The starting design was an antibody Fv whose heavy chain (HC) and light chain (LC) both reached onto the target, a response regulator transcription factor from Rhodococcus, or possibly one domain of it. The structures and binding effects described here were all inferred by computation, and none was observed in an experiment.

Target sequence: MEAIGESKLRMSAPDALPWSKLTQRERQVLDGIAAGLSNAEMATELFVSVNTIKFHVANVLHKLEVRSRLDAAVLAAVNGRT

Starting design: VH: EVKLLESGGGLVQPGGSQKLSCAASGFTFSIYWMSWVRQAPGKGLEWIGEIDPDNGETNYTPSLKDKFIISRDNAKNTLYLQMSKVRSEDTALYYCAREAGDGIAYWGQGTTLTVSS VL: DIVMTQAAFSNPVTLGTSASISCRSSKSVLSSDGINFLYWYLQKPGQSPQLLIYQNSNRASGVPDRFSSSGSGTDFTLRISRVEAEDVGVYYCAQGYEDPYTFGGGTKLEIK

Computed backbone of the complex, before any changes:
């Protein structure tokens, strides 16, 4: 997997960001995570059930290979998504 | 590989308390909602409740809300189910399970609680 | 709570033929994203439940393509083509659309 020189992330140039692996809905959910929204708040904003959001959050965190919601928010912030 | 191992079952007197544990490995425990599901002998599956990986908030099947407390320790990769005031109808096989986009895809082998009367 | 309804038994089937198991939910489990939060599990004798189908349209890892699910909203059917002896067990449908997650009562597949 990785000789990761950083604690949780392979540091990369902005052009190599992992957003390409996310669906459009998953990108919207990442933006909500980066903005500090709860699952219920995202469900309301996106007009879906909370369980739909739980599904998307799990996929986002898995695809970004992070260990927490906070790590995903940090990743998004340092790479200019919020 | 995802592995879930329940423990802490056994024989308990009516009115007693019990705490079940589930050891998780093979995945990033701290990002997944976890749940408990039980199955009484010869019966179907009953979802007990779930716990949020981030803030520890819990949701329960309404009829079971006052009987069970679900908790987790992300540092130990462990899920817990605390039971109180057990009755004979709580005799069941108790499964630990991981929730995700693929539903409740990963189940432990279960631990049996037997409430003697 | 969303009630999931299944018949307790399927018609017994001959090995190598097809079986169908029906499931009905009391409320639609179709999200506005077009996802049916409908799941199928097999519990073989003496074993834990194993996921077969998730979100109605996806087979879980390692599940043969002879298992498929159709339907949407409230009415769903699991189809098993070329039934094998190892397919014996109880099939549960479940919904993950809203809490509490609920399971059907299970349908026992029997071989003639």
């Amino acid at each position: 997997m990785e000789a990761i020189g950083e604690s949780k992330l392979r540091m990369s140039a902005p052009d190599a960001l992992p957003w390409s692996k996310l669906t459009q809905r998953e990108r919207q959910v990442l933006d909500g995570i980066a903005a500090g929204l709860s699952n219920a708040e995202m469900a309301t904003e996106l007009f879906v059930s909370v369980n739909t959001i739980k599904f998307h959050v799990a996929n986002v965190l898995h695809k970004l290979e992070v260990r927490s919601r906070l790590d995903a928010a940090v990743l998004a912030a340092v790479n200019g998504r919020t | 590989e995802v592995k879930l191992l329940e423990s802490g079952g056994g024989l308990v007197q009516p009115g007693g308390s019990q705490k079940l544990s589930c050891a998780a490995s093979g995945f990033t425990f701290s990002i997944y909602w976890m749940s408990w599901v039980r199955q009484a002998p010869g019966k179907g599956l009953e979802w007990i409740g779930e716990i949020d990986p981030d803030n520890g908030e819990t949701n329960y099947t309404p009829s079971l809300k006052d009987k069970f407390i679900i908790s987790r320790d992300n540092a130990k990769n462990t899920l817990y189910l605390q039971m109180s005031k057990v009755r004979s109808e709580d005799t069941a096989l108790y499964y630990c399970a991981r929730e995700a986009g693929d539903g409740i895809a990963y189940w432990g082998q279960g631990t049996t609680l037997t409430v003697s009367s | 709570d969303i009630v999931m309804t299944q018949a307790a038994f399927s018609n017994p089937v001959t090995l190598g033929t097809s079986a169908s198991i029906s499931c009905r939910s009391s409320k639609s489990v179709l999200s506005s994203d077009g996802i049916n939060f409908l799941y199928w599990y097999l519990q073989k004798p003496g074993q834990s439940p194993q996921l077969l189908i998730y979100q109605n349209s996806n087979r879980a890892s390692g599940v043969p393509d002879r298992f498929s699910s159709s339907g949407s909203g409230t009415d769903f059917t699991l189809r098993i083509s070329r039934v094998e002896a190892e397919d014996v067990g109880v099939y549960y449908c479940a919904q993950g659309y809203e809490d509490p997650y609920t399971f059907g009562g299970g349908t026992k597949l029997e071989i003639k």

Residues are numbered sequentially along each chain, without an antibody numbering scheme. In the starting model, the helical target residue K54 formed salt bridges with HC E50 and HC E99, lay against HC W33 and made a hydrogen bond with LC Y101. Nearby, LC Y101 packed on target N51, which hydrogen-bonded to the backbone of LC G96 and LC Y97. LC F37 rested on target T52, and LC Q55 on target F55.

On one flank, HC T28, S30 and I31 gathered around target R67, and HC D54 paired with target R69. On the other, LC S32, D33 and Y97 met the target loop from F47 to S49, with LC D33 also forming a salt bridge to target R25. Each mutant was compared with the baseline, meaning the best design up to that point.

## Mutant 1: HC I31N

HC I31N was predicted to destabilize the complex. In CDR-H1, the isoleucine had packed against target L61 and R67. The mutant could not be placed on the target with confidence, so its new contacts are unknown. Asparagine is smaller and polar, and it probably made a poor partner for a leucine and the aliphatic stem of an arginine. The starting design remained the baseline.

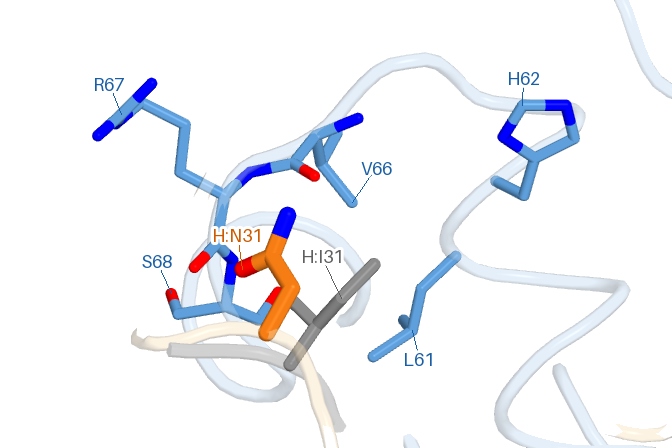
HC I31N is overlaid on the baseline pose near target L61, H62 and R67, with the old side chain in gray, the new one in orange and target residues in blue. Dashes in these pictures mark polar contacts in a single prediction; the text goes by what most predictions agree on, which may be fewer bonds.

## Mutant 2: LC Y101F

With LC Y101F, computed binding stayed about level. This CDR-L3 mutation removed only the tyrosine hydroxyl, but the phenylalanine kept neither the hydrogen bond to target K54 nor steady packing on target N51. Elsewhere, LC D99 gained a hydrogen bond to target N51, and the LC Y97 backbone gained one to target S49. The hydroxyl therefore seemed dispensable, perhaps because neighbors compensated. The baseline kept its tyrosine.

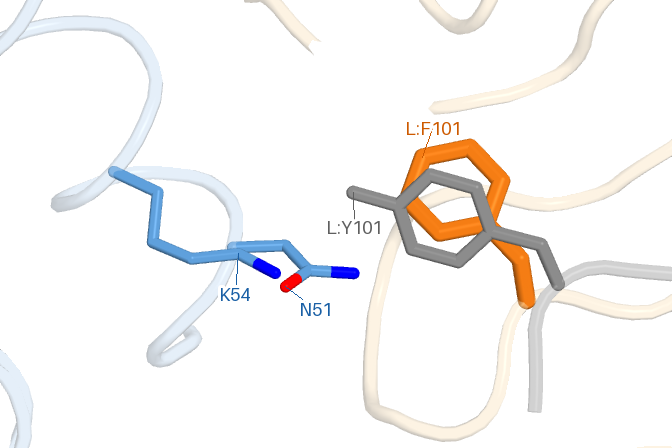
LC Y101F is shown with target N51 and K54.

## Mutant 3: LC Y101A

The LC Y101A mutant was predicted to bind worse. Alanine removed the whole ring that had stood beside target N51 and K54, and no reliable pose emerged. Since phenylalanine had been tolerated without steady target contacts, the bulk of this side chain may have mattered for supporting the surrounding binder loops. The mutation was dropped.

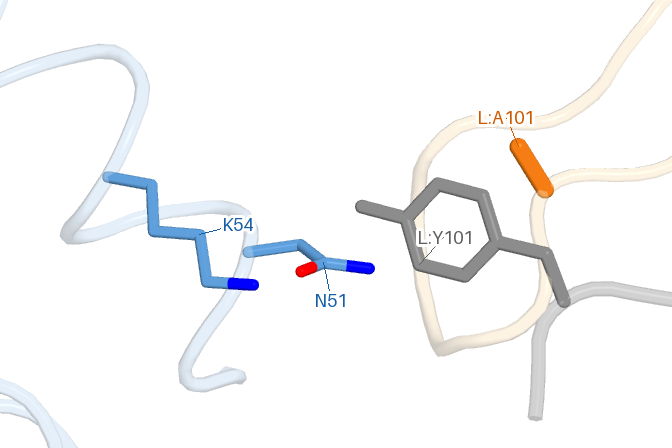
LC Y101A is shown beside target N51 and K54.

## Mutant 4: LC Y101D

For LC Y101D, the predicted effect was negative. An aspartate might seem a natural partner for target K54, but the binding mode became uncertain and offered no evidence of a salt bridge. That lysine already had HC E50 and E99 as partners. A further short, charged side chain would plausibly be costly to bury and would leave the space of the ring unfilled. The baseline was unchanged.

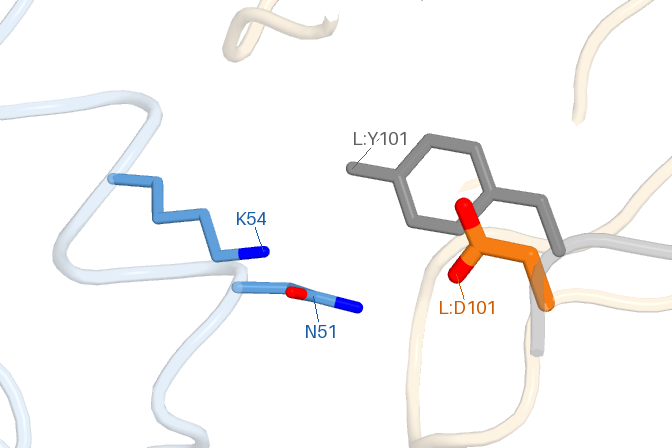
LC Y101D appears with target N51 and K54.

## Mutant 5: LC S31W

Computed binding went down with LC S31W. The serine, in CDR-L1, had only grazed target T52, and the tryptophan mutant had no dependable pose. The large indole may have crowded the approach of neighboring LC S32 and D33 to the target loop, although no contacts were available to confirm this. Serine was retained.

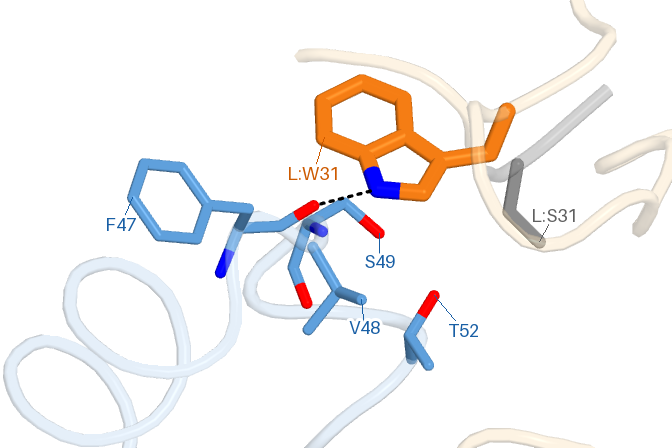
LC S31W is shown near target F47, V48, S49 and T52.

## Mutant 6: HC T28E

HC T28E had a negative predicted effect. The threonine had packed on target R67, and although glutamate offered a complementary charge, the mutant did not settle into a trustworthy pose. One interpretation is that the compact, branched threonine fitted against the arginine better than a long, flexible acid could. The mutation was not kept.

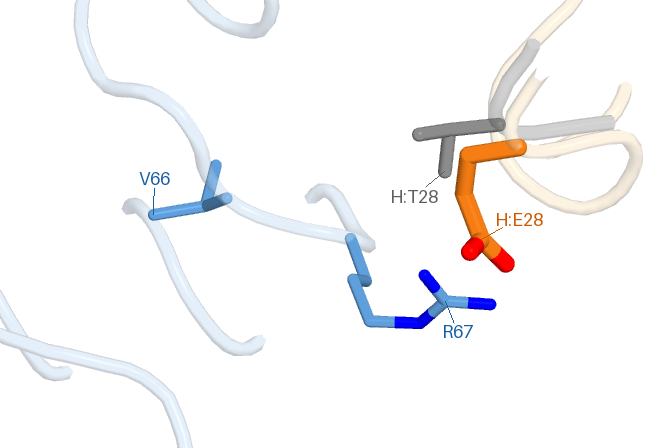
HC T28E is overlaid on the baseline pose beside target V66 and R67.

## Mutant 7: LC E98R

LC E98R was predicted to make the complex less stable. The glutamate, in CDR-L3, had made only glancing contact with target N51, and the arginine mutant's position on the target was unresolved. So slight an original contact does not explain the loss. Reversing the charge may have been unfavorable against a surface bearing lysine and arginine residues. The starting design was still the baseline.

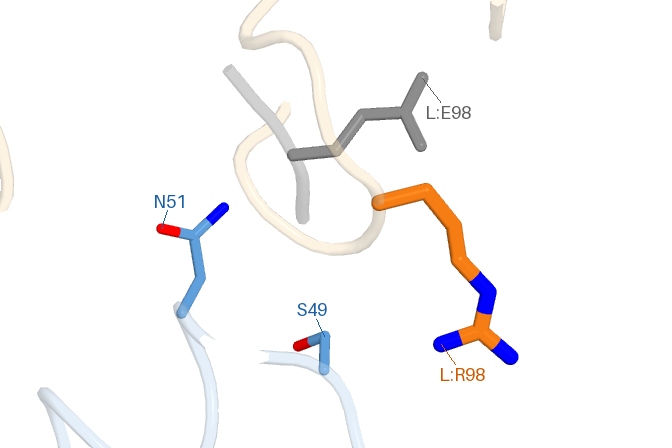
LC E98R is shown with target S49 and N51.

## Mutant 8: HC A100L

With HC A100L, computed binding rose sharply. The alanine in CDR-H3 had made no consistent contact with the target, whereas leucine reached target F55 and packed against it. The next residues in the loop engaged as well: the HC G101 backbone hydrogen-bonded to target K54, and HC D102 packed on target N51.

An aliphatic side chain suits the face of a phenyl ring because their contact shields both from water. The size of the gain probably reflected this burial together with closer seating of CDR-H3. This mutant became the baseline.

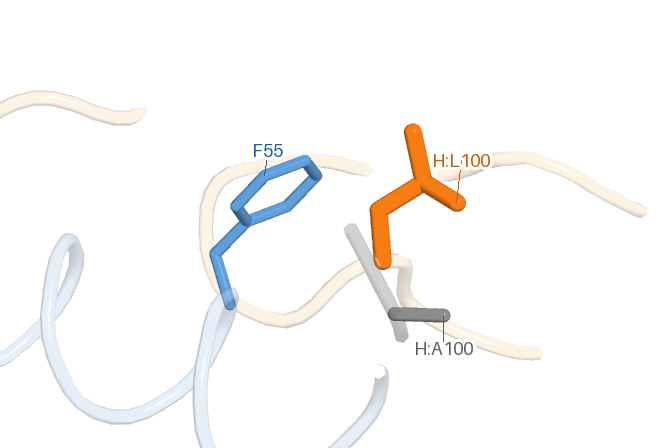
HC A100L is shown against target F55.

## Mutant 9: HC I31L

The HC I31L mutant was predicted to bind far worse. In the new baseline, the isoleucine packed on target L61, H62 and R67. Leucine kept target L61 and R67 but exchanged target H62 for S68. HC Y32 also lost its packing on target A58, while LC D99 gained a hydrogen bond to target N51.

Leucine and isoleucine have the same size but branch at different carbons. Taken with the asparagine result, this suggested that the site needed the shape of isoleucine as well as its nonpolar character. Isoleucine stayed.

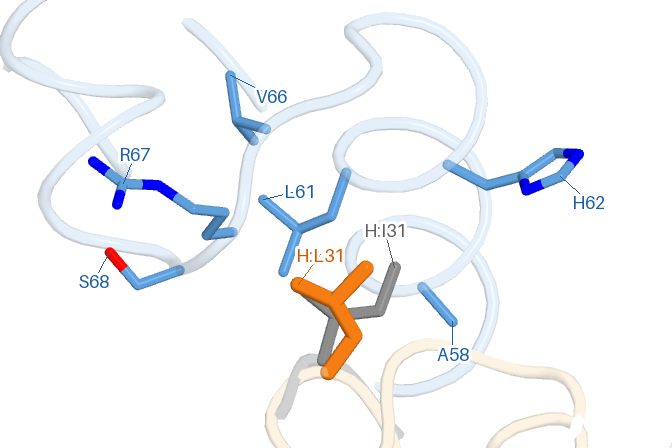
HC I31L is shown among target A58, L61, H62, R67 and S68.

## Mutant 10: HC L100P

HC L100P lowered computed binding. Proline only brushed target F55, where leucine had packed, and HC Y32 lost contact with target A58. New contacts to target N51 from the LC Y97 backbone and LC Y101 did not make up the difference. Like alanine, proline apparently lacked the reach to cover the phenyl ring, and its constrained backbone may have added strain. The baseline kept leucine.

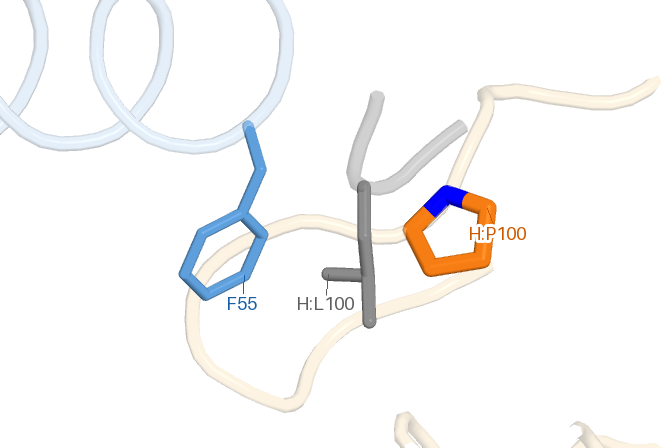
HC L100P is shown next to target F55.

## Mutant 11: LC F37L

LC F37L was predicted to stabilize the complex. The CDR-L1 phenylalanine had packed on target T52, whereas leucine touched target S49 and T52 only lightly. Meanwhile, LC Y101 regained the packing on target N51 seen in the starting design. The weaker direct contact does not itself explain the gain, but the smaller side chain may have let CDR-L3 settle against the helix. The new baseline carried both HC A100L and LC F37L.

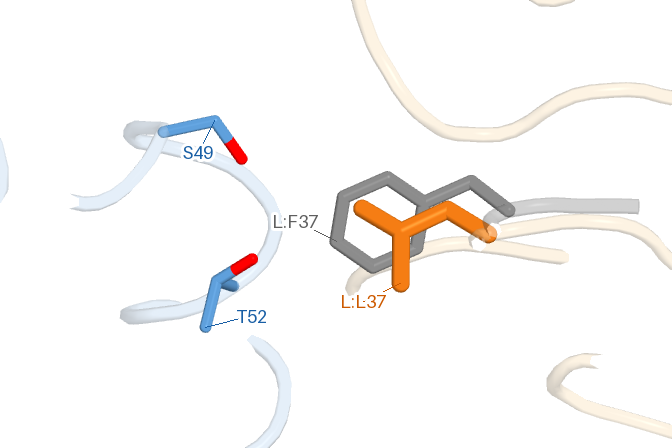
LC F37L is shown with target S49 and T52.

## Mutant 12: HC D102W

The predicted effect of HC D102W was strongly negative. The aspartate had packed on target N51 and F55, but tryptophan, despite its larger surface, made only marginal contact with target N51. The HC G101 backbone lost its hydrogen bond to target K54, although LC Y101 gained one to target N51. The indole was probably too large for this position and disturbed CDR-H3. The mutation was discarded.

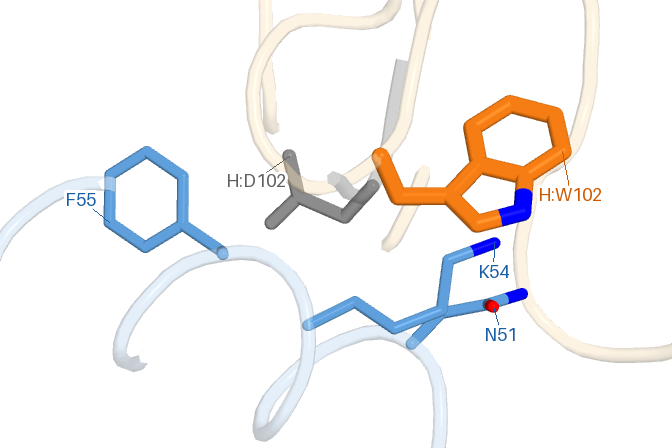
HC D102W is shown near target N51, K54 and F55.

## Mutant 13: HC G101D

Computed binding fell steeply with HC G101D. Glycine had hydrogen-bonded to target K54 through its backbone, and the aspartate packed on target F55 instead. At the same time, HC L100 lost target F55 and HC D102 lost target N51. Adding a side chain seems to have rearranged the loop, leaving a charged group on the ring that leucine had covered. Glycine was retained.

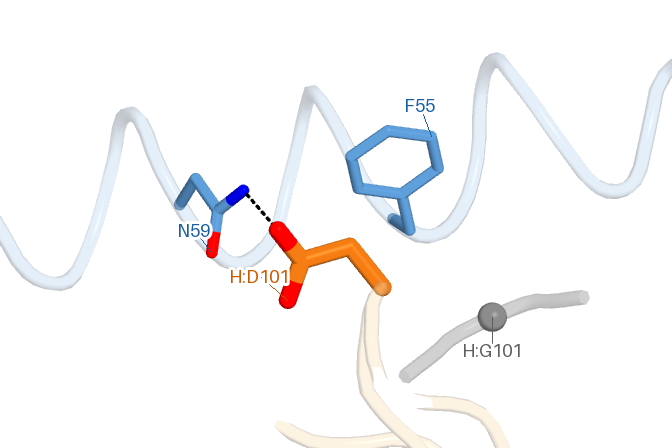
HC G101D is shown near target F55 and N59, with the baseline binder overlaid on the mutant pose.

## Mutant 14: LC Y101L

The LC Y101L mutant was predicted to bind about as well as the baseline. Tyrosine had packed on target N51 and hydrogen-bonded to target K54, while leucine merely skimmed target N51. The HC G101 backbone bond to target K54 and the packing of LC D33 on target V48 also disappeared, so the contacts do not account for the neutral result.

Across the substitutions here, phenylalanine and leucine were tolerated while alanine and aspartate were not. Although leucine was tested on a later baseline, the pattern suggested a need for hydrophobic bulk, with the ring and hydroxyl optional. The baseline did not change.

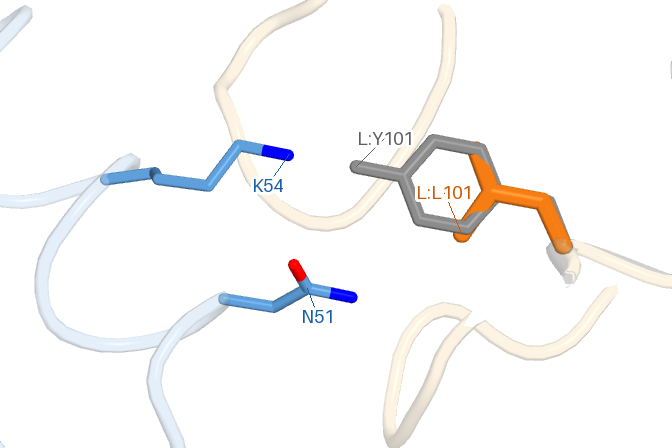
LC Y101L is shown with target N51 and K54.

## Mutant 15: LC Q55G

LC Q55G was predicted to destabilize the complex severely. The CDR-L2 glutamine had packed on target F55, and the glycine mutant yielded no credible pose. Removing the side chain presumably uncovered part of the phenyl ring and may also have loosened the loop. The mutation was not carried forward.

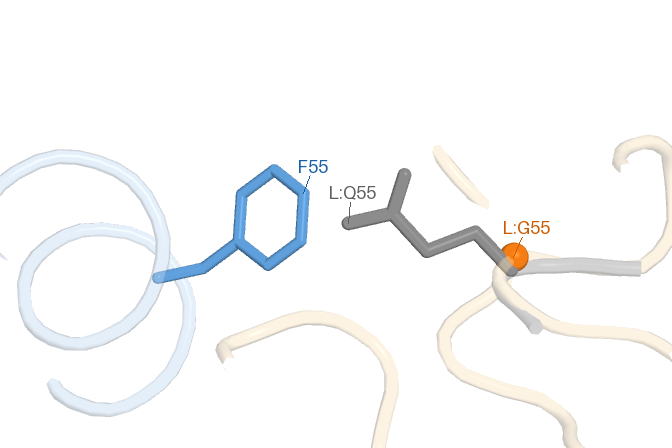
LC Q55G is overlaid on the baseline pose beside target F55.

## The final design

The best design was mutant 11, which combined HC A100L with LC F37L. It was predicted to bind far better than the starting design, and its interface was modelled with confidence.

Final design: VH: EVKLLESGGGLVQPGGSQKLSCAASGFTFSIYWMSWVRQAPGKGLEWIGEIDPDNGETNYTPSLKDKFIISRDNAKNTLYLQMSKVRSEDTALYYCARELGDGIAYWGQGTTLTVSS VL: DIVMTQAAFSNPVTLGTSASISCRSSKSVLSSDGINLLYWYLQKPGQSPQLLIYQNSNRASGVPDRFSSSGSGTDFTLRISRVEAEDVGVYYCAQGYEDPYTFGGGTKLEIK

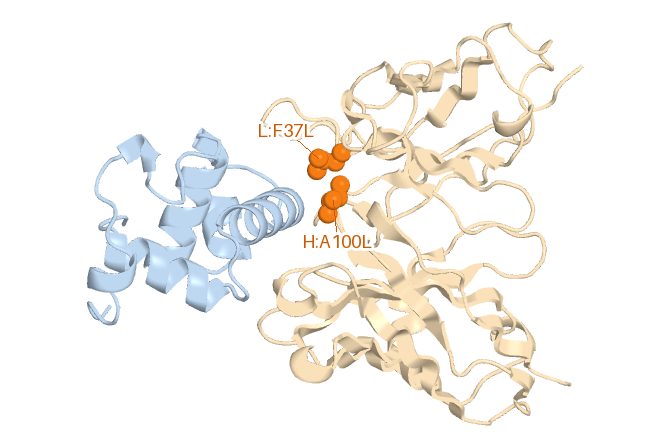
The whole final complex is shown with the target in pale blue, the binder in pale orange and the side chains that differ from the start as orange spheres.

## What the target wants

The predictions favored a binder centered on target N51, K54 and F55. Target F55 was best served by leucine at HC 100, with glutamine at LC 55 alongside. Glycine at HC 101 and a compact aspartate at HC 102 held the adjoining contacts. Target K54 kept its acidic partners HC E50 and E99 and its packing against HC W33, though these positions were never varied.

Around this center, the predictions favored isoleucine at HC 31 against target L61, H62 and R67, and threonine at HC 28 against target R67. They preferred leucine to phenylalanine at LC 37, near target T52, and accepted tyrosine, phenylalanine or leucine at LC 101.

They disfavored tryptophan at LC 31 or HC 102, shorter side chains at HC 100 or LC 55, alanine at LC 101 and arginine at LC 98. New acids at HC 28, HC 101 and LC 101 also lowered computed binding, even though each position lay beside a basic target residue. On this surface, the predictions favored well-fitted nonpolar packing over added charge.